The target is the methylated-DNA-[protein]-cysteine S-methyltransferase DNA binding domain-containing protein from Deinococcus.

Target sequence: MRARPYPTSTYFVSTADGRLPAMSQPIAAPFRQQLLDLVARIPPGRVMTYGQLALLAGQPGAARQAGAVMHSLKDSDLPWQRVINAQGRVSTYKVGLGEVQEGLLRAEGIEFDDAGRCDLSRYQWWPDENAANIAQRLL

Starting minibinder sequence: MTRRERLEELLRRHLRDFREYMRAYREYRREARYSGGPDPAIEEEAREDREDFAQVYRILRAMLAAV

Computed backbone of the complex, before any changes:
């Protein structure tokens, strides 16, 4: 039986030390595998957002879970650095890798403005032609 | 089930999930008043969550328009 998707304990529970709670639900193997397959396909110099990635992997509400999977890939050959937040920013507050991630993306040719944002309309990648046409309509 | 029907169901679910999320967030904010105010780290995560919900909503709308 599945718990309700958004109980207070899932999103906004304070810990004794004030840190945000770890994700409480295990990441299902089929969902994890879909995330890995999608991430592996992102070309150099392009990005996806965590919400976009989770949606295309079949679970649109699982952006935080997708982020946790990406951060777990830091020692792998998969291009975890090519997944960023919906603002076009690397997430520097979560795992202490923000400077590394931004440096890798700059080396791939992605430009960041003074607020640390890249232009998603320029760099956001879609895995097929229908998705790319849809992305153009978002502008 | 057709592609349109799947996308319509995903969109309905997404909107319900966002409403439930916002209700939980307002409850958190209300409770935080009695504990010295909202935790800045939780506020940053909540802002990212809302932007994430908004982007996914726009993606689903664009996908439906293309069907």
């Amino acid at each position: 039986m599945r718990a309700r998707p958004y109980p207070t304990s899932t999103y906004f529970v304070s810990t004794a030390d004030g840190r945000l709670p770890a994700m409480s639900q295990p990441i299902a193997a089929p969902f994890r595998q879909q995330l890995l397959d999608l991430v592996a396909r992102i070309p150099p110099g392009r990005v996806m957002t965590y919400g976009q990635l989770a949606l295309l992997a079949g679970q649109p509400g699982a952006a935080r879970q997708a982020g946790a999977v990406m951060h777990s890939l830091k020692d792998s050959d998969l291009p975890w650095q090519r997944v960023i937040n919906a603002q076009g920013r690397v997430s520097t507050y979560k795992v202490g890798l923000g400077e590394v991630q931004e440096g890798l993306l700059r080396a791939e040719g992605i430009e960041f403005d003074d607020a640390g944002r890249c232009d998603l309309s320029r760099y956001q990648w879609w895995p097929d032609e229908n998705a790319a046409n849809i992305a153009q309509r978002l502008l | 089930m057709t592609r349109r029907e799947r996308l319509e169901e995903l969109l309905r679910r997404h909107l319900r999930d966002f409403r439930e999320y916002m209700r939980a967030y307002r409850e958190y904010r209300r409770e935080a008043r009695y504990s010295g105010g909202p935790d800045p780290a939780i506020e940053e995560e909540a802002r990212e969550d809302r932007e994430d919900f908004a982007q996914v909503y726009r993606i689903l709308r664009a996908m439906l328009a293309a069907v």

All structures and binding changes described here are computed predictions, not laboratory measurements.

## Alanine at position 51

E51, on the binder's second helix, hydrogen bonds to the target's Q87. What happens when E51A trims it to a methyl group?

The mutation is predicted to strengthen binding, and this mutant becomes the parent sequence. A51 rests against target A86, and binder Q55 gains a hydrogen bond to target Q124, although binder A62 and A66 lose their contacts. A small side chain may let the helix sit more comfortably against this target loop.

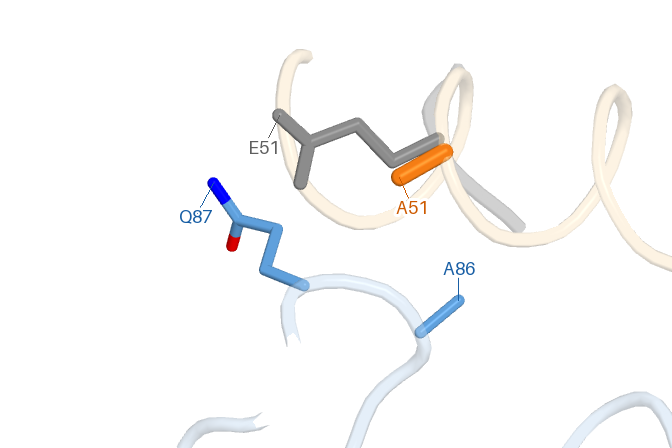
E51A beside target A86 and Q87, with the old side chain in gray, the new one in orange and target residues in blue. In every panel, a dashed line is a polar contact in that particular model; the text follows the consensus of the predictions, so the two can differ.

## Methionine at position 13

R13, on the binder's first helix, has no lasting contact with the target. Does R13M make a difference?

It brings a predicted gain and joins E51A in the parent sequence. The binder shifts, with M13 meeting target R2 and P60, while binder H14, D17 and E48 reach target P60, G61 and N85, respectively. Nonpolar methionine probably suits the proline ring better than charged arginine does.

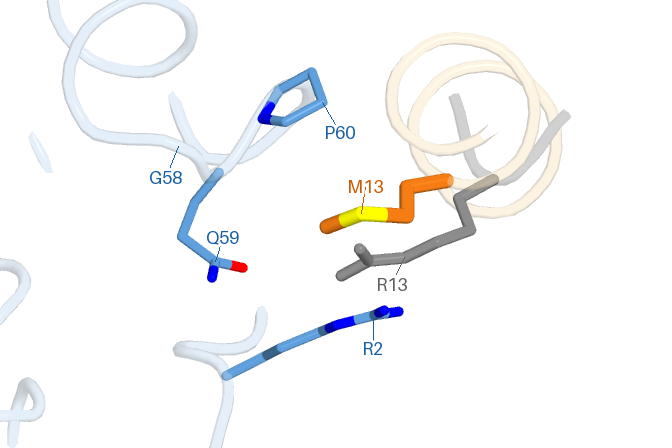
R13M with target R2, G58, Q59 and P60.

## Phenylalanine at position 21

Binder Y21 lies against the target's Y11 and F12. How does the first helix fare when Y21F removes this hydroxyl?

Binding is predicted to weaken, so tyrosine stays. F21 keeps target F12 but loses Y11, and in the shifted pose binder E48 leaves target N85. The hydroxyl may help hold the ring where it can reach both aromatic partners.

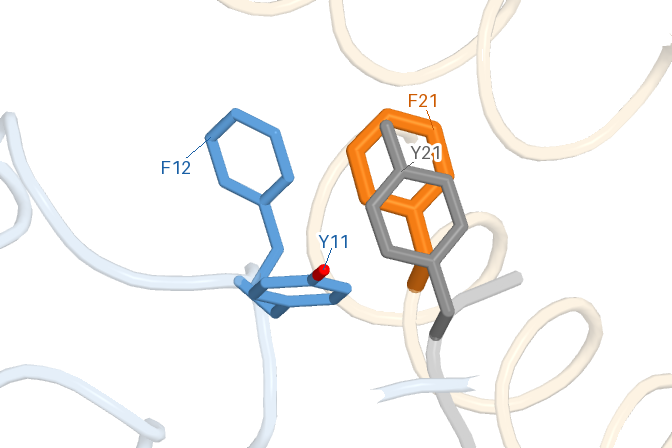
Y21F next to target Y11 and F12.

## Phenylalanine at position 28

Two turns along, binder Y28 also touches target F12. What does the same swap, Y28F, do here?

Predicted binding is essentially unchanged, and the parent sequence is kept. F28 still meets target F12, suggesting that the ring is enough for this contact.

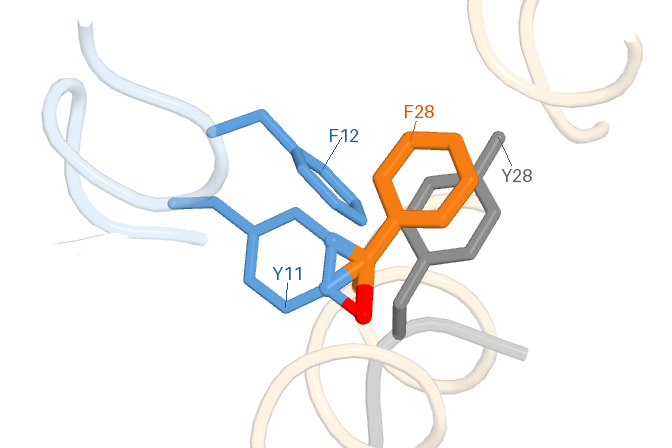
Y28F near target Y11 and F12.

## Methionine at position 52

D52, on the binder's second helix, touches target A63 and hydrogen bonds to the backbone of target A86. What if D52M makes it nonpolar?

The result is a large predicted loss, and the mutant is set aside. M52 touches target G51 and A63 but lacks the hydrogen bond. Contacts change elsewhere too: binder E45 loses a salt bridge to target K94, and binder M13 leaves target P60. The new nonpolar contact probably cannot replace a polar anchor to the backbone.

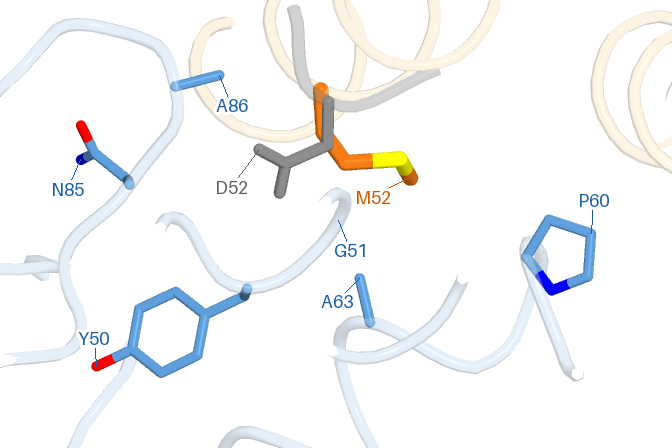
D52M among target G51, A63, N85 and A86.

## Asparagine at position 13

Binder M13 sits against the target's R2 and P60. How does a shorter, polar side chain compare in M13N?

This mutation is predicted to weaken binding, so methionine remains. N13 finds no regular partner, the binder moves, and its H14 and D17 come away from target P60 and G61. Together with the arginine comparison, this suggests that the loop favors a nonpolar side chain with some reach.

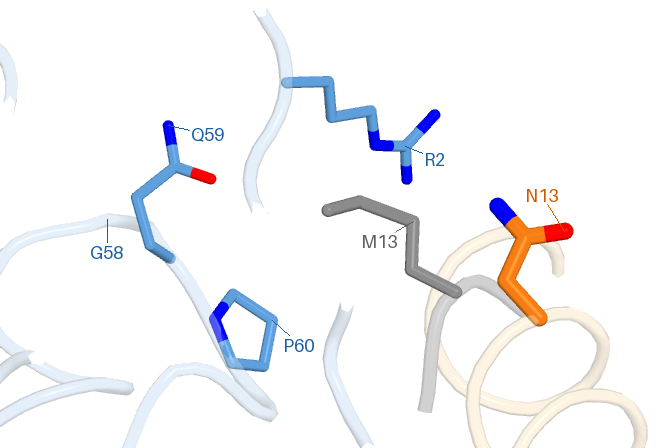
M13N with target R2, G58, Q59 and P60.

## Methionine at position 25

Y25 is another of the binder's first-helix rings touching target F12. Can a flexible side chain take its place in Y25M?

A large predicted loss keeps tyrosine in the parent sequence. M25 makes no consistent target contact, and as the pose changes, binder M13, H14 and D17 lose their hold on target P60 and G61. The ring likely helps position the whole helix.

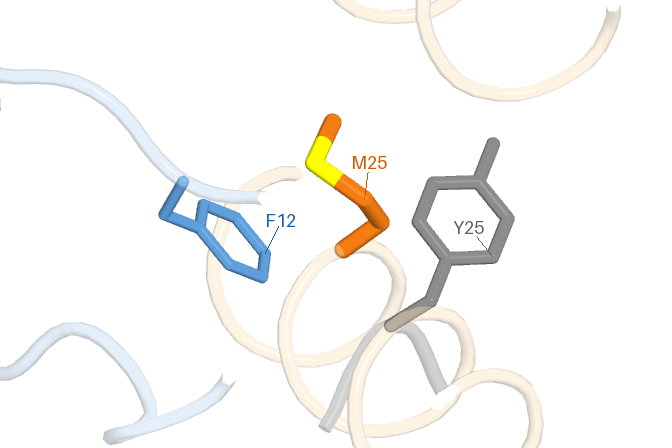
Y25M beside target F12.

## Serine at position 17

D17, on the binder's first helix, forms a salt bridge with target R4 and touches target G61. What follows when D17S removes the charge?

Binding is predicted to strengthen, and D17S is carried forward with E51A and R13M. S17 keeps the G61 contact without the salt bridge. Elsewhere, binder D52 adds contact with target A86, while binder E45 loses its salt bridge to target K94. A small, neutral residue may fit better beside the glycine, though the contacts do not clearly explain the gain.

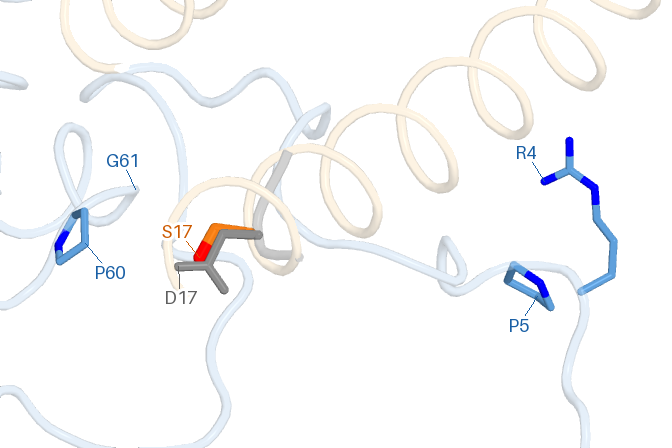
D17S with target R4, P5, P60 and G61.

## Methionine at position 45

On the second helix, binder E45 still leans against target K94. What is the effect of E45M?

There is no clear predicted change, so glutamate stays. M45 contacts target Y93 instead, and binder F53 reaches target G61. The old and new contacts may be of similar value.

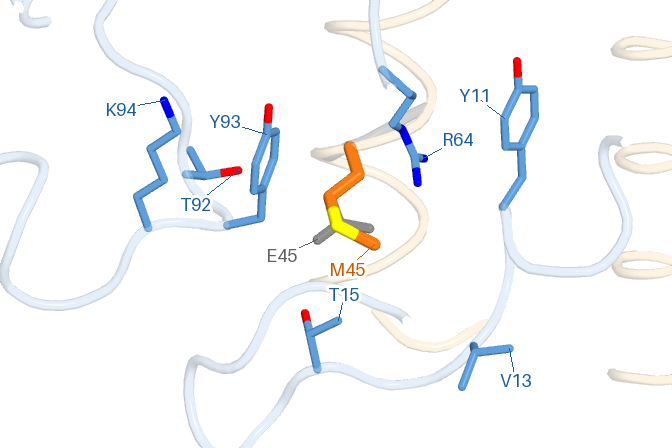
E45M near target R64, T92, Y93 and K94.

## Threonine at position 27

E27, on the binder's first helix, has no regular partner on the target. Does E27T matter?

Predicted binding holds level, and the mutation is not adopted. T27 does not engage the target either, which probably explains the indifference.

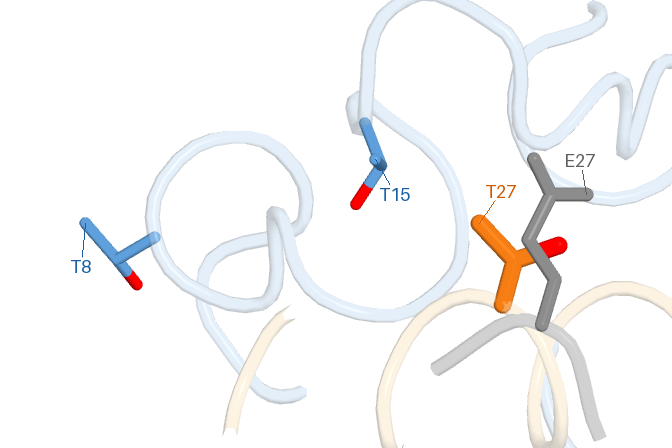
E27T with target T8 and T15.

## Glutamate at position 52

Binder D52 now touches target A63 and A86 and retains its bond to the A86 backbone. What if D52E lengthens it by one carbon?

The mutant is predicted to bind about as well as the parent sequence, which is retained. E52 hydrogen bonds to the backbones of target G51 and A86, while binder E48 loses its bond to target S91. Unlike methionine, glutamate preserves the carboxylate, which appears to matter more than the exact length.

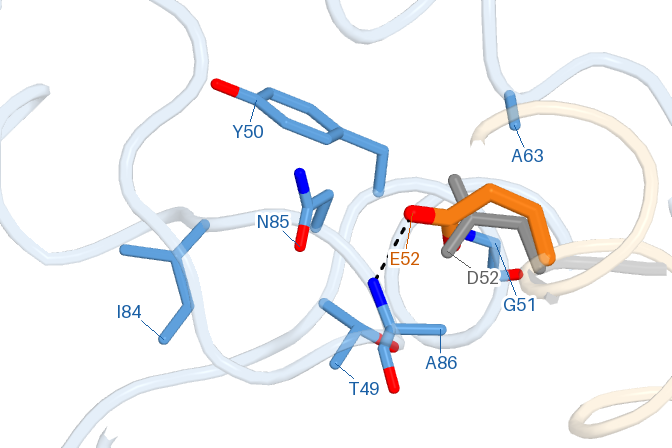
D52E among target G51, A63, N85 and A86.

## Tryptophan at position 52

D52W replaces that same aspartate, nestled against target A63 and A86, with a large aromatic ring system. How does the site respond?

Binding is predicted to weaken sharply, and aspartate stays. The mutant cannot be placed reliably on the target, so its contacts are unknown. Loss of the carboxylate is a plausible cause, as with methionine, and the extra bulk may add crowding.

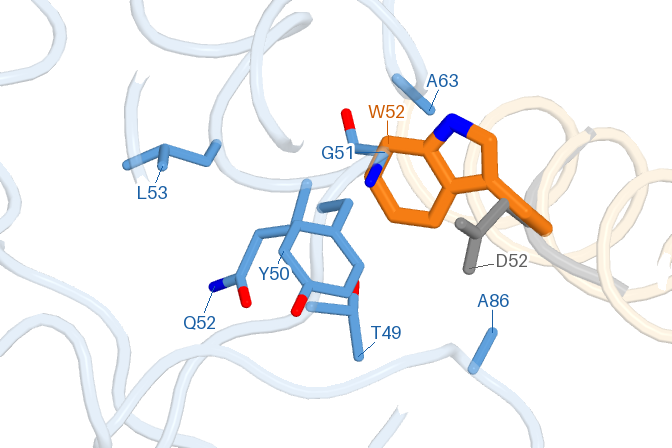
D52W laid onto the parent sequence's pose, with target Y50, G51, A63 and A86.

## Phenylalanine at position 49

D49, on the binder's second helix, forms a salt bridge with target R64. What comes of exchanging the charge for a ring in D49F?

The predicted loss is large, and the mutation is dropped. F49 meets target Y11 as the binder repositions, while binder D52 parts from target A63 and binder I59 from target L55. The salt bridge probably helps keep this helix aligned.

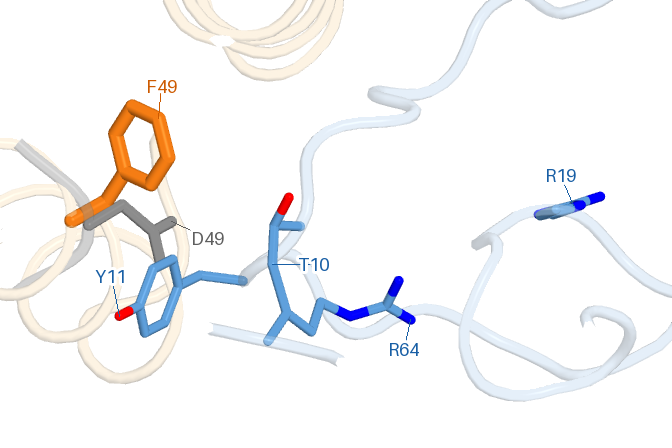
D49F with target T10, Y11, R19 and R64.

## Aspartate at position 44

Binder E44, on the second helix, only grazes target Q87 and R89. Does shortening it with E44D change anything?

Predicted binding is much the same, and the parent sequence stands. The pose moves and D44 has no persistent contact, suggesting that this peripheral position contributes little.

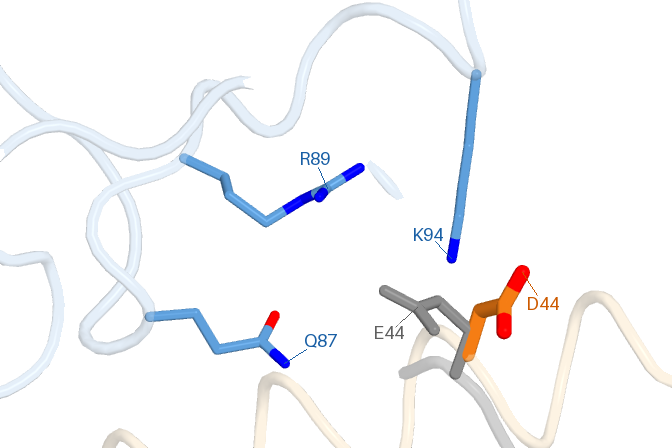
E44D near target Q87, R89 and K94.

## Alanine at position 48

A turn further on, binder E48 touches target N85, hydrogen bonds to S91 and forms a salt bridge with K94. What happens when E48A removes most of the side chain?

There is neither a clear predicted gain nor a loss, so E48 is kept. A48 retains only the N85 contact, and binder D52 gains a hydrogen bond to the backbone of target G51. That bond may compensate, or the original polar contacts may offer little advantage over contact with water.

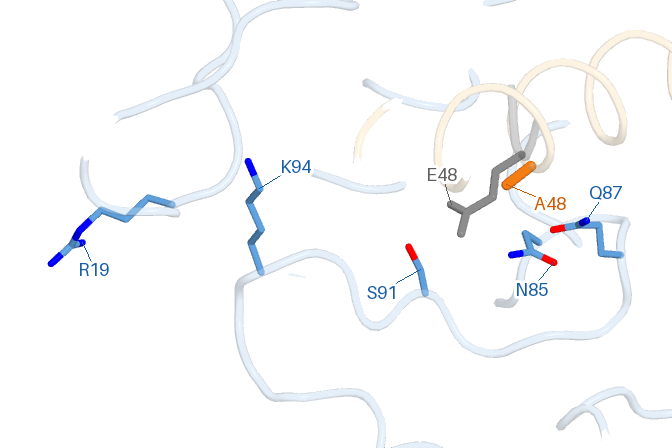
E48A with target N85, S91 and K94.

## Glutamate at position 55

Q55, on the binder's second helix, hydrogen bonds to target T49 and Q124 and touches A86. How does adding a negative charge with Q55E play out?

It leaves predicted binding about where it was and is not carried forward. E55 keeps all three partners, although binder E45, E48, A51 and D52 adjust their contacts. Both side chains have similar reach and can accept hydrogen bonds, which likely makes either suitable.

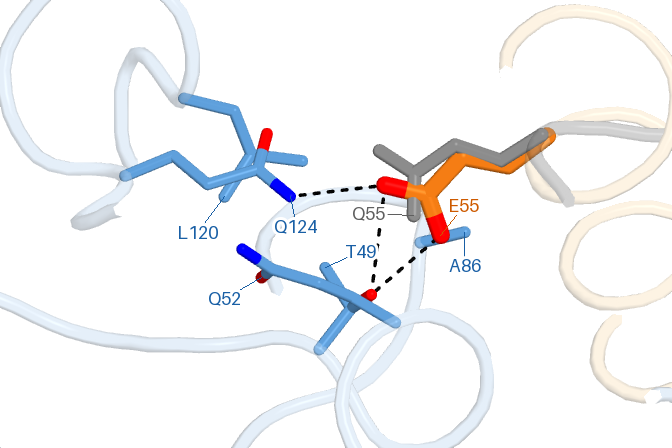
Q55E beside target T49, A86 and Q124.

## What this target wants from a binder

The best design combines R13M, D17S and E51A, for a large predicted gain in binding over the start and a confidently modelled interface.

Final sequence: MTRRERLEELLRMHLRSFREYMRAYREYRREARYSGGPDPAIEEEAREDRADFAQVYRILRAMLAAV

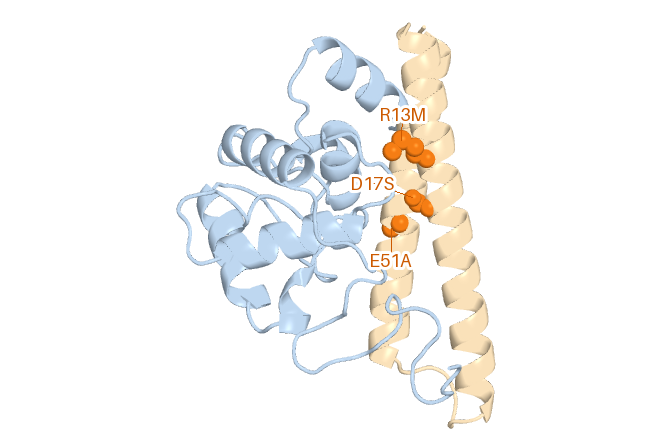
The final complex, with the target in pale blue, the binder in pale orange and the side chains changed by R13M, D17S and E51A as orange spheres.

On the binder's first helix, the predictions favor aromatic rings around target F12: tyrosine at 21 and 25, and either tyrosine or phenylalanine at 28. Beside the target's P60 and G61, they favor nonpolar methionine at binder position 13 and small, neutral serine at 17.

On the second helix, they favor aspartate at 49 to pair with target R64, alanine at 51, and either acidic residue at 52 to bond with the backbone of target A86. Glutamine or glutamate serves at 55. Binder V56, I59, L60 and M63 cover a nonpolar patch formed by target L55, W126, I134 and L138, though no mutant tests their importance.

The changes to avoid, according to the predictions, are hydrophobic replacements for the binder's acids at 49 and 52, removal of the ring at 25 or the hydroxyl at 21, and arginine or asparagine at 13. Binder positions 27, 44, 45 and 48 tolerate the substitutions tried. A modelled salt bridge is therefore not enough to mark a residue as essential: replacing D49 is predicted to be costly, while the bridges from D17 and E48 appear dispensable.